# Mutational analysis of a minibinder against the enamine deaminase RidA

The target was the enamine deaminase RidA from unclassified Deltaproteobacteria.

Target sequence: MRKSIGKVYHAGGRMPWGEGAVARGTFVFLSGTTGRDPETDLCPPSMGEQTLMCWDRIKESLEKVGTSCKNIVQRVTYVTDMDEWFSHGLLFQNRWMAKNCPELLDDEPGSALIGVTRLALREMKVEIMVVAVIPE

Starting binder sequence: MTKEEKLVIEAINKLKNGEATLYSILDILIEVVILINAKEFYDELFQIQPVLIKYGTAPKKSKKLRIRLIELFKKLLKKIKEKN

Here is the predicted structure of the unmutated complex.
Amino acid sequence: MRKSIGKVYHAGGRMPWGEGAVARGTFVFLSGTTGRDPETDLCPPSMGEQTLMCWDRIKESLEKVGTSCKNIVQRVTYVTDMDEWFSHGLLFQNRWMAKNCPELLDDEPGSALIGVTRLALREMKVEIMVVAVIPE
Amino acid sequence: MTKEEKLVIEAINKLKNGEATLYSILDILIEVVILINAKEFYDELFQIQPVLIKYGTAPKKSKKLRIRLIELFKKLLKKIKEKN
Repeated sequence: MRKSIGKVYHAGGRMPWGEGAVARGTFVFLSGTTGRDPETDLCPPSMGEQTLMCWDRIKESLEKVGTSCKNIVQRVTYVTDMDEWFSHGLLFQNRWMAKNCPELLDDEPGSALIGVTRLALREMKVEIMVVAVIPE
Repeated sequence: MTKEEKLVIEAINKLKNGEATLYSILDILIEVVILINAKEFYDELFQIQPVLIKYGTAPKKSKKLRIRLIELFKKLLKKIKEKN
């Protein structure tokens, strides 16, 4: 079972996060995922492209253990530039979600968005850490 | 008229004509942010996205939200024209 506590609204719009989630089942705690392409060991140059790489990798990791992005209960997003996130990264995330996991746009996980000075490598612009459930 | 201005007008027209889907408008916005200096428009882009998500994910499309989206896209268009 995975259930959203509620939707969050600001300025008449729907925020990309929910109040939180209640879940029962086996929990999956993923490490933070960056925009580094595991085949090339390079980060795409833009925050939006790195965000797409993060989500592709998260999706793959969750599928390996028998769940999917719709079962994410918590998400923390670390960004090196908050203005670039709202103008670029978030847009690419919303597009990725609309195609690959529209359920998560409708029933958002509990979330935090945090600005940091830098991530582990200089070219890294975004890192996303999720907790998901394999529901019972 | 620049390509990014034409794309924003396309989004407005899709909203007016009832042809807008969530993905189609997000795809147009992706093309726009590639063509502009996106950080200069962070406020306009941030204002659009929550409203677009609420509108696009609803089972029935709200006329009130559609009107608001058109207003927000017109604000973006105006700022793009001012910077061009």

All structures and binding outcomes described here came from computational prediction, and none was measured.

## Binder helices 4 and 3

The first trial put leucine in place of the binder's Arg68 and was disfavored by the calculation. Neither side chain made a lasting contact with the target from this helix 4 position. Binder Tyr23 gained a contact with target Ala98, but the contacts did not explain the decline.

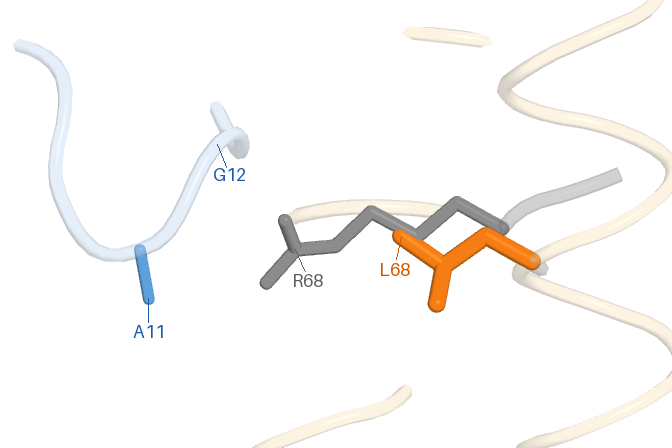
Leucine in place of binder Arg68, with target Ala11 and Gly12; close-ups show the old side chain in gray, the new one in orange and target residues in blue. Here and below, any dashes link polar atoms that lie close in one sampled model; the description keeps to bonds found in a majority of the models.

Phenylalanine in place of Gln49, in helix 3, was predicted to be severely deleterious. The glutamine had hydrogen-bonded to target Asn94 and the backbone of Phe86 and Leu91, while resting against Leu90 and Leu91. The mutant could not be placed reliably on the target, probably because a bulky ring cannot supply the hydrogen bonds of an amide.

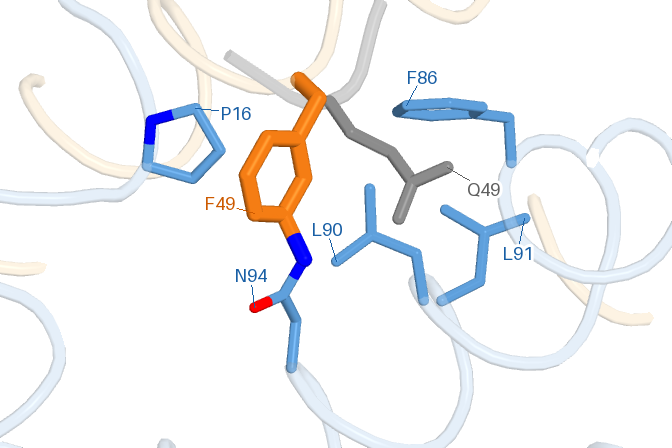
Phenylalanine in place of binder Gln49, with target Pro16, Phe86, Leu90, Leu91 and Asn94.

Valine in place of Leu45 was predicted to be neutral and was not kept. Both residues lay against target Ser87, suggesting that a shorter nonpolar side chain could fill the same role in helix 3. Elsewhere, gains such as a hydrogen bond from the binder's Ala38 backbone to Ser87 came with lost contacts to target Lys99 and Leu105.

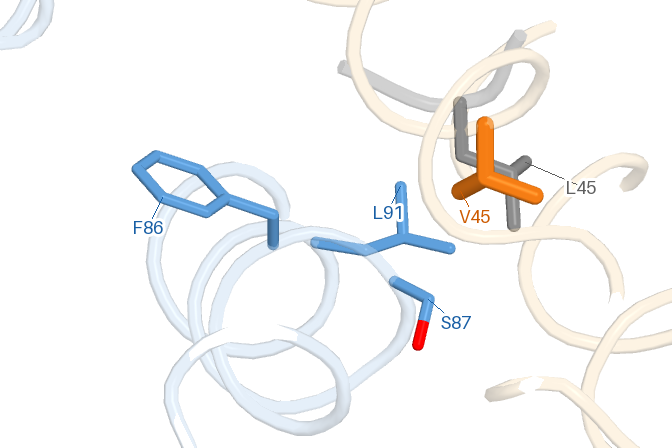
Valine in place of binder Leu45, with target Phe86, Ser87 and Leu91.

## The two ends of helix 3

With glutamine in place of Lys39, the binder underperformed in silico. The lysine, near the start of helix 3, had formed a salt bridge with target Asp81 and touched Asp83 and Glu84. Glutamine retained only the Glu84 contact, and the loss of a positive charge beside this acidic patch was the likely cost.

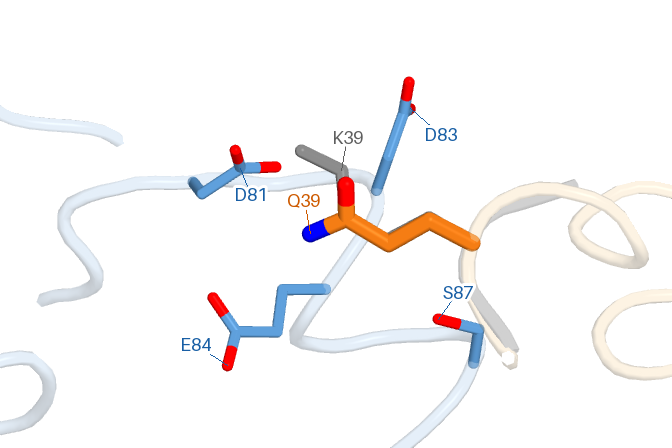
Glutamine in place of binder Lys39, with target Asp81, Asp83, Glu84 and Ser87.

Phenylalanine in place of Lys54, toward the other end of the helix, was computed to be favorable. The lysine had touched target Tyr9 and Gly13, whereas the ring lay against Arg14 in the same loop, and binder Pro50 gained a contact with target Pro16. A broad, flat side chain may have fitted this loop better. The mutant became the best design so far.

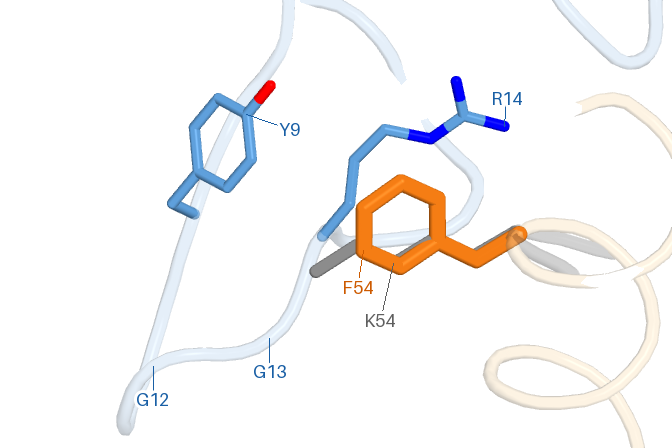
Phenylalanine in place of binder Lys54, with target Tyr9, Gly12, Gly13 and Arg14.

The next trial, asparagine in place of Lys39, was strongly disfavored by the calculation. Asparagine hydrogen-bonded to target Ser87 but gave up the Asp81 salt bridge and the contacts with Asp83 and Glu84. Being both uncharged and short, it apparently could not engage the acidic patch.

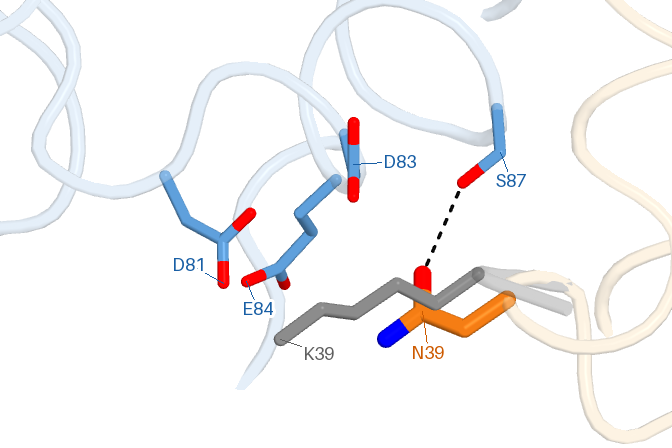
Asparagine in place of binder Lys39, with target Asp81, Asp83, Glu84 and Ser87.

Proline in place of Ala38 was predicted to be tolerated, with no clear gain, and was not retained. Alanine had only grazed target Ser87 and His88, and proline sat more fully against both. The first turn of a helix often accommodates proline, which may explain why its rigid ring carried no evident penalty.

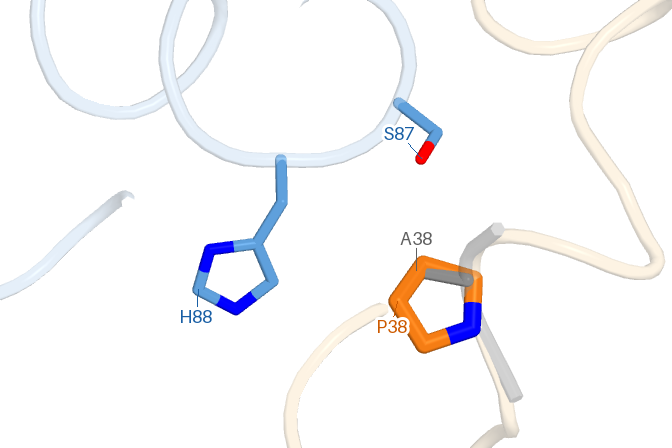
Proline in place of binder Ala38, with target Ser87 and His88.

## Facing the target from Ser87 to Arg95

In helix 2, proline in place of Asp27 was predicted to be highly damaging. The aspartate had formed a salt bridge with target Arg95, and no dependable binding arrangement emerged for the mutant. Proline removes the charge and also disrupts backbone hydrogen bonding within a helix, so either effect could have been responsible.

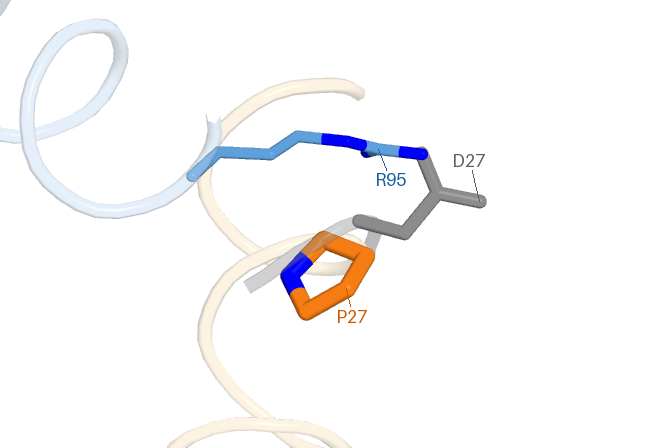
Proline in place of binder Asp27, with target Arg95.

Asparagine in place of Leu45 was computed to be very unfavorable. Leucine had rested against target Ser87, but with asparagine the position of the binder became uncertain. Since valine had been tolerated, this helix 3 site probably needed nonpolar character more than a particular length.

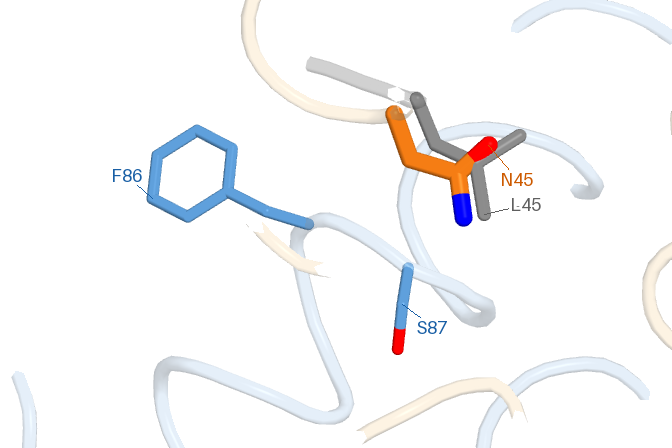
Asparagine in place of binder Leu45, with target Phe86 and Ser87.

A variant with phenylalanine in place of Ile30 underperformed by a wide margin in silico. From helix 2, isoleucine had fitted against target Leu91, Phe92 and Arg95. The ring kept Phe92 and Arg95 but lost Leu91, and binder Lys39 lost touch with target Asp83. The larger side chain may have unsettled a close hydrophobic fit.

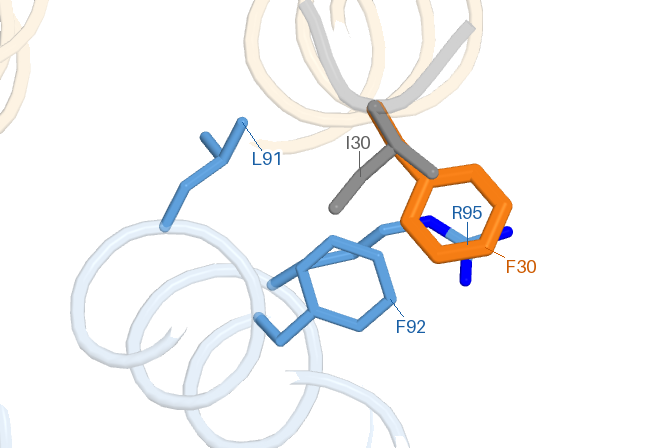
Phenylalanine in place of binder Ile30, with target Leu91, Phe92 and Arg95.

Glutamate in place of Leu26, a turn earlier in helix 2, was predicted to be strongly deleterious. Leucine had lain against target Asn94 and Arg95, and the glutamate variant gave no trustworthy complex. Despite the nearby arginine, this position appeared to need nonpolar packing, perhaps because a carboxylate would be shielded from water there.

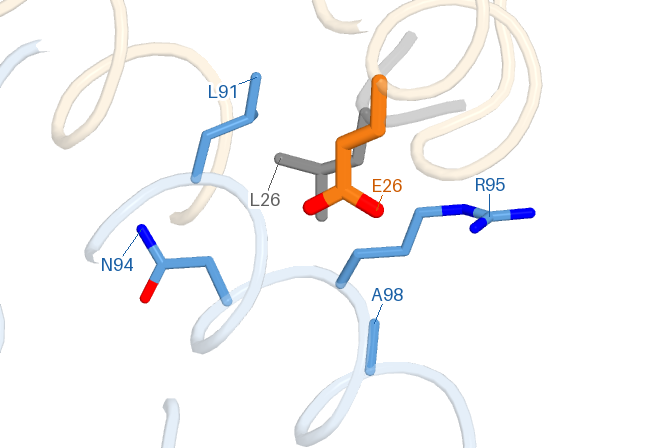
Glutamate in place of binder Leu26, with target Leu91, Asn94, Arg95 and Ala98.

## Beside the acidic patch

Methionine in place of Lys39 was disfavored by the calculation. Like glutamine, it touched only target Glu84, losing Asp83 and the salt bridge to Asp81. Methionine approaches lysine in length, so reach alone seemed insufficient. Every replacement tried here removed the positive charge, and each fared worse.

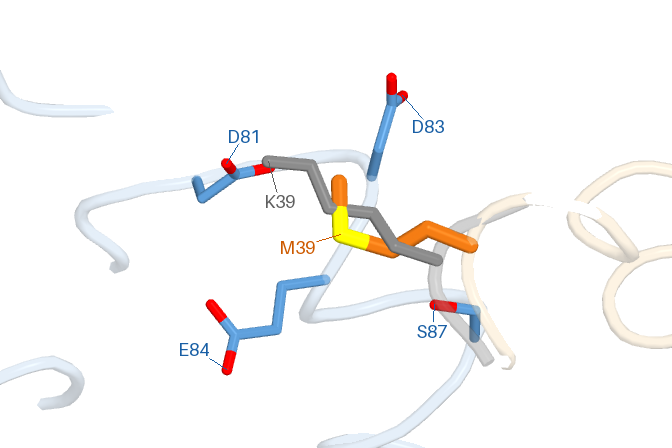
Methionine in place of binder Lys39, with target Asp81, Asp83, Glu84 and Ser87.

Alanine in place of Tyr42, a turn further along helix 3, was predicted to be beneficial. Both residues touched target Asp83, so the contacts offered no direct explanation. Removing the ring may have eased crowding, or alanine's preference for helices may have helped. The mutation joined Phe54 in the best design so far.

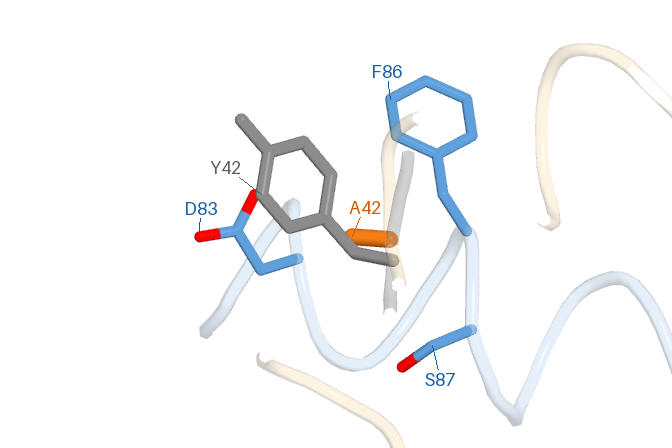
Alanine in place of binder Tyr42, with target Asp83, Phe86 and Ser87.

## Along helix 2

With isoleucine in place of Tyr23, the binder outperformed the best design so far in silico. Tyrosine had touched target Arg95, Ala98 and Lys99, while isoleucine met only Ala98. The narrower contact did not itself account for the gain, although a compact nonpolar group may have suited the small alanine surface. Ile23 was carried forward with Ala42 and Phe54.

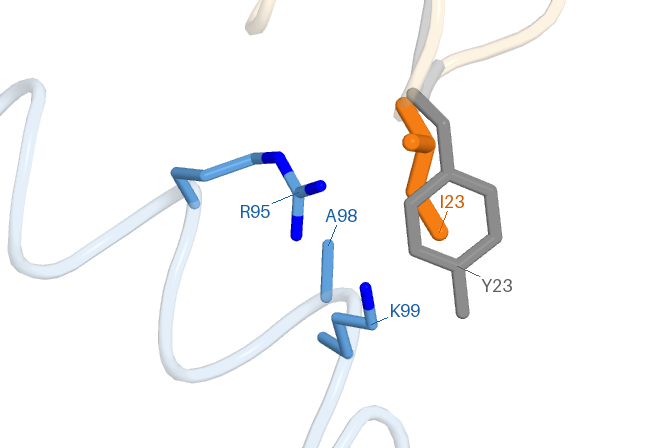
Isoleucine in place of binder Tyr23, with target Arg95, Ala98 and Lys99.

Leucine in place of Val33 was computed to be unfavorable. It kept valine's contacts with target His88 and Leu91 and also reached Phe92, but binder Phe46 lost its contact with target Leu90. The extra bulk may have shifted the binder enough to loosen the packing of helix 3.

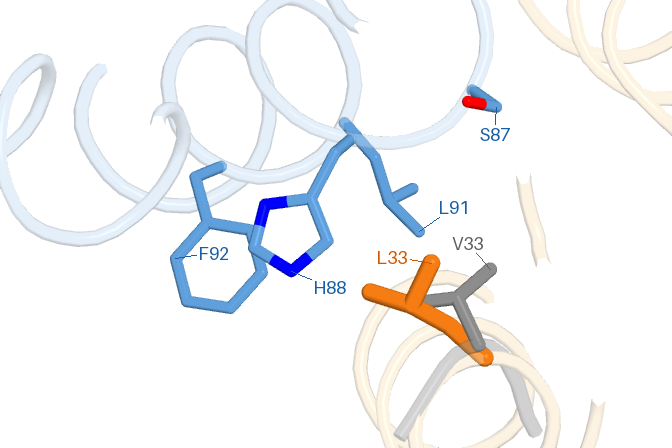
Leucine in place of binder Val33, with target Ser87, His88, Leu91 and Phe92.

## Positions across helices 4, 3 and 2

Aspartate in place of Glu71 was predicted to be neutral and was not adopted. Neither residue in helix 4 engaged the target consistently, although binder Ile23 gained a contact with target Arg95. Little effect would be expected from shortening an acidic side chain away from the interface.

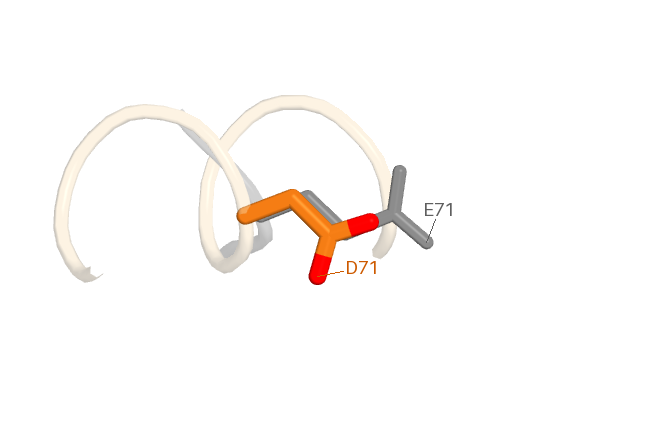
Aspartate in place of binder Glu71, with no target residue near enough to be drawn.

Arginine in place of Phe54 was predicted to be tolerated without clear benefit, so phenylalanine stayed. In the best design so far, the ring touched target Tyr9 and Arg14. Arginine instead met Tyr9 and Gly13 and hydrogen-bonded to the Gly12 backbone. Both side chains end in a planar group, which the original lysine lacked, so shape may have mattered more than charge.

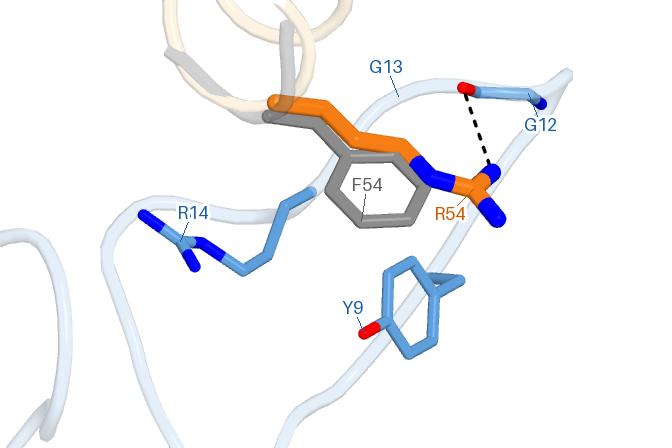
Arginine in place of binder Phe54, with target Tyr9, Gly12, Gly13 and Arg14.

Phenylalanine in place of Val33 was heavily disfavored by the calculation. Whereas valine sat against target His88 and Leu91, the ring made only marginal contact with them, and binder Phe46 again lost target Leu90. The penalty grew from leucine to phenylalanine, suggesting that this site had little spare room.

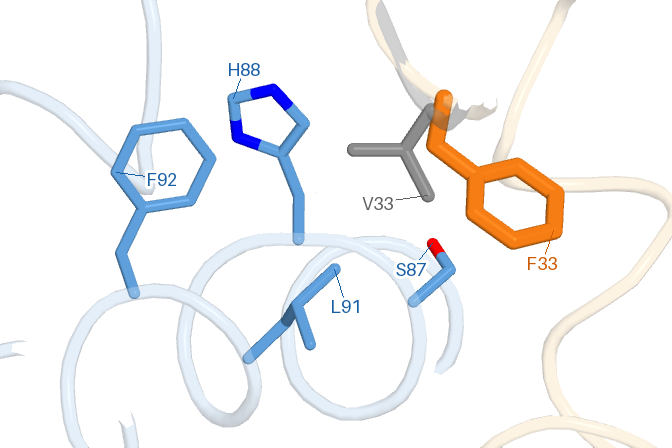
Phenylalanine in place of binder Val33, with target Ser87, His88, Leu91 and Phe92.

## The resulting design

The best design overall carried isoleucine in place of Tyr23, alanine in place of Tyr42 and phenylalanine in place of Lys54. It far outperformed the starting binder in silico, and its interface was predicted with confidence.

Final binder sequence: MTKEEKLVIEAINKLKNGEATLISILDILIEVVILINAKEFADELFQIQPVLIFYGTAPKKSKKLRIRLIELFKKLLKKIKEKN

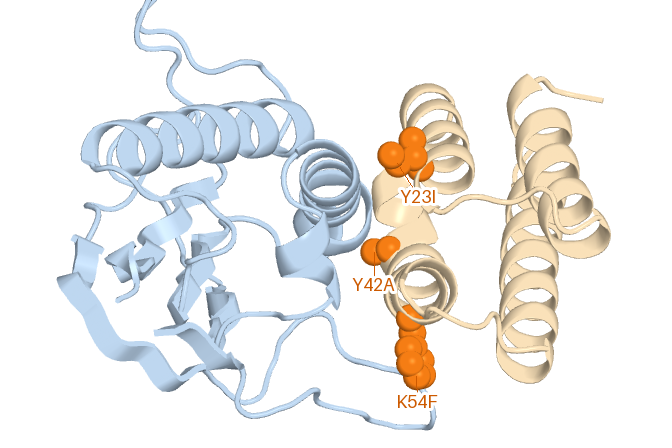
The final complex, with the target in pale blue, the binder in pale orange and the side chains that differ from the start as orange spheres.

## What the target wants from a binder

The predictions favored a closely fitted nonpolar face against the target's helical surface from Ser87 to Ala98. In the binder, this meant leucine at 26, isoleucine at 30, valine at 33 and leucine or valine at 45. Binder Leu22, Leu29, Phe46, Pro50 and Ile53 also contacted the target but were not varied.

The favored polar residues were binder Gln49, hydrogen-bonding to the target's backbone and Asn94, and Lys39, paired with target Asp81. Binder Asp27 paired with target Arg95, though its only replacement, proline, left the value of its charge unresolved. At the margins, the calculation preferred isoleucine at 23 and alanine at 42 to tyrosine, and phenylalanine or arginine at 54, against the target loop from Tyr9 to Arg14.

The predictions argued against larger side chains at binder positions 30 and 33, glutamate at 26, asparagine at 45, an aromatic ring at 49, an uncharged residue at 39 and proline within helix 2. Additional contacts alone did not reliably improve predicted binding.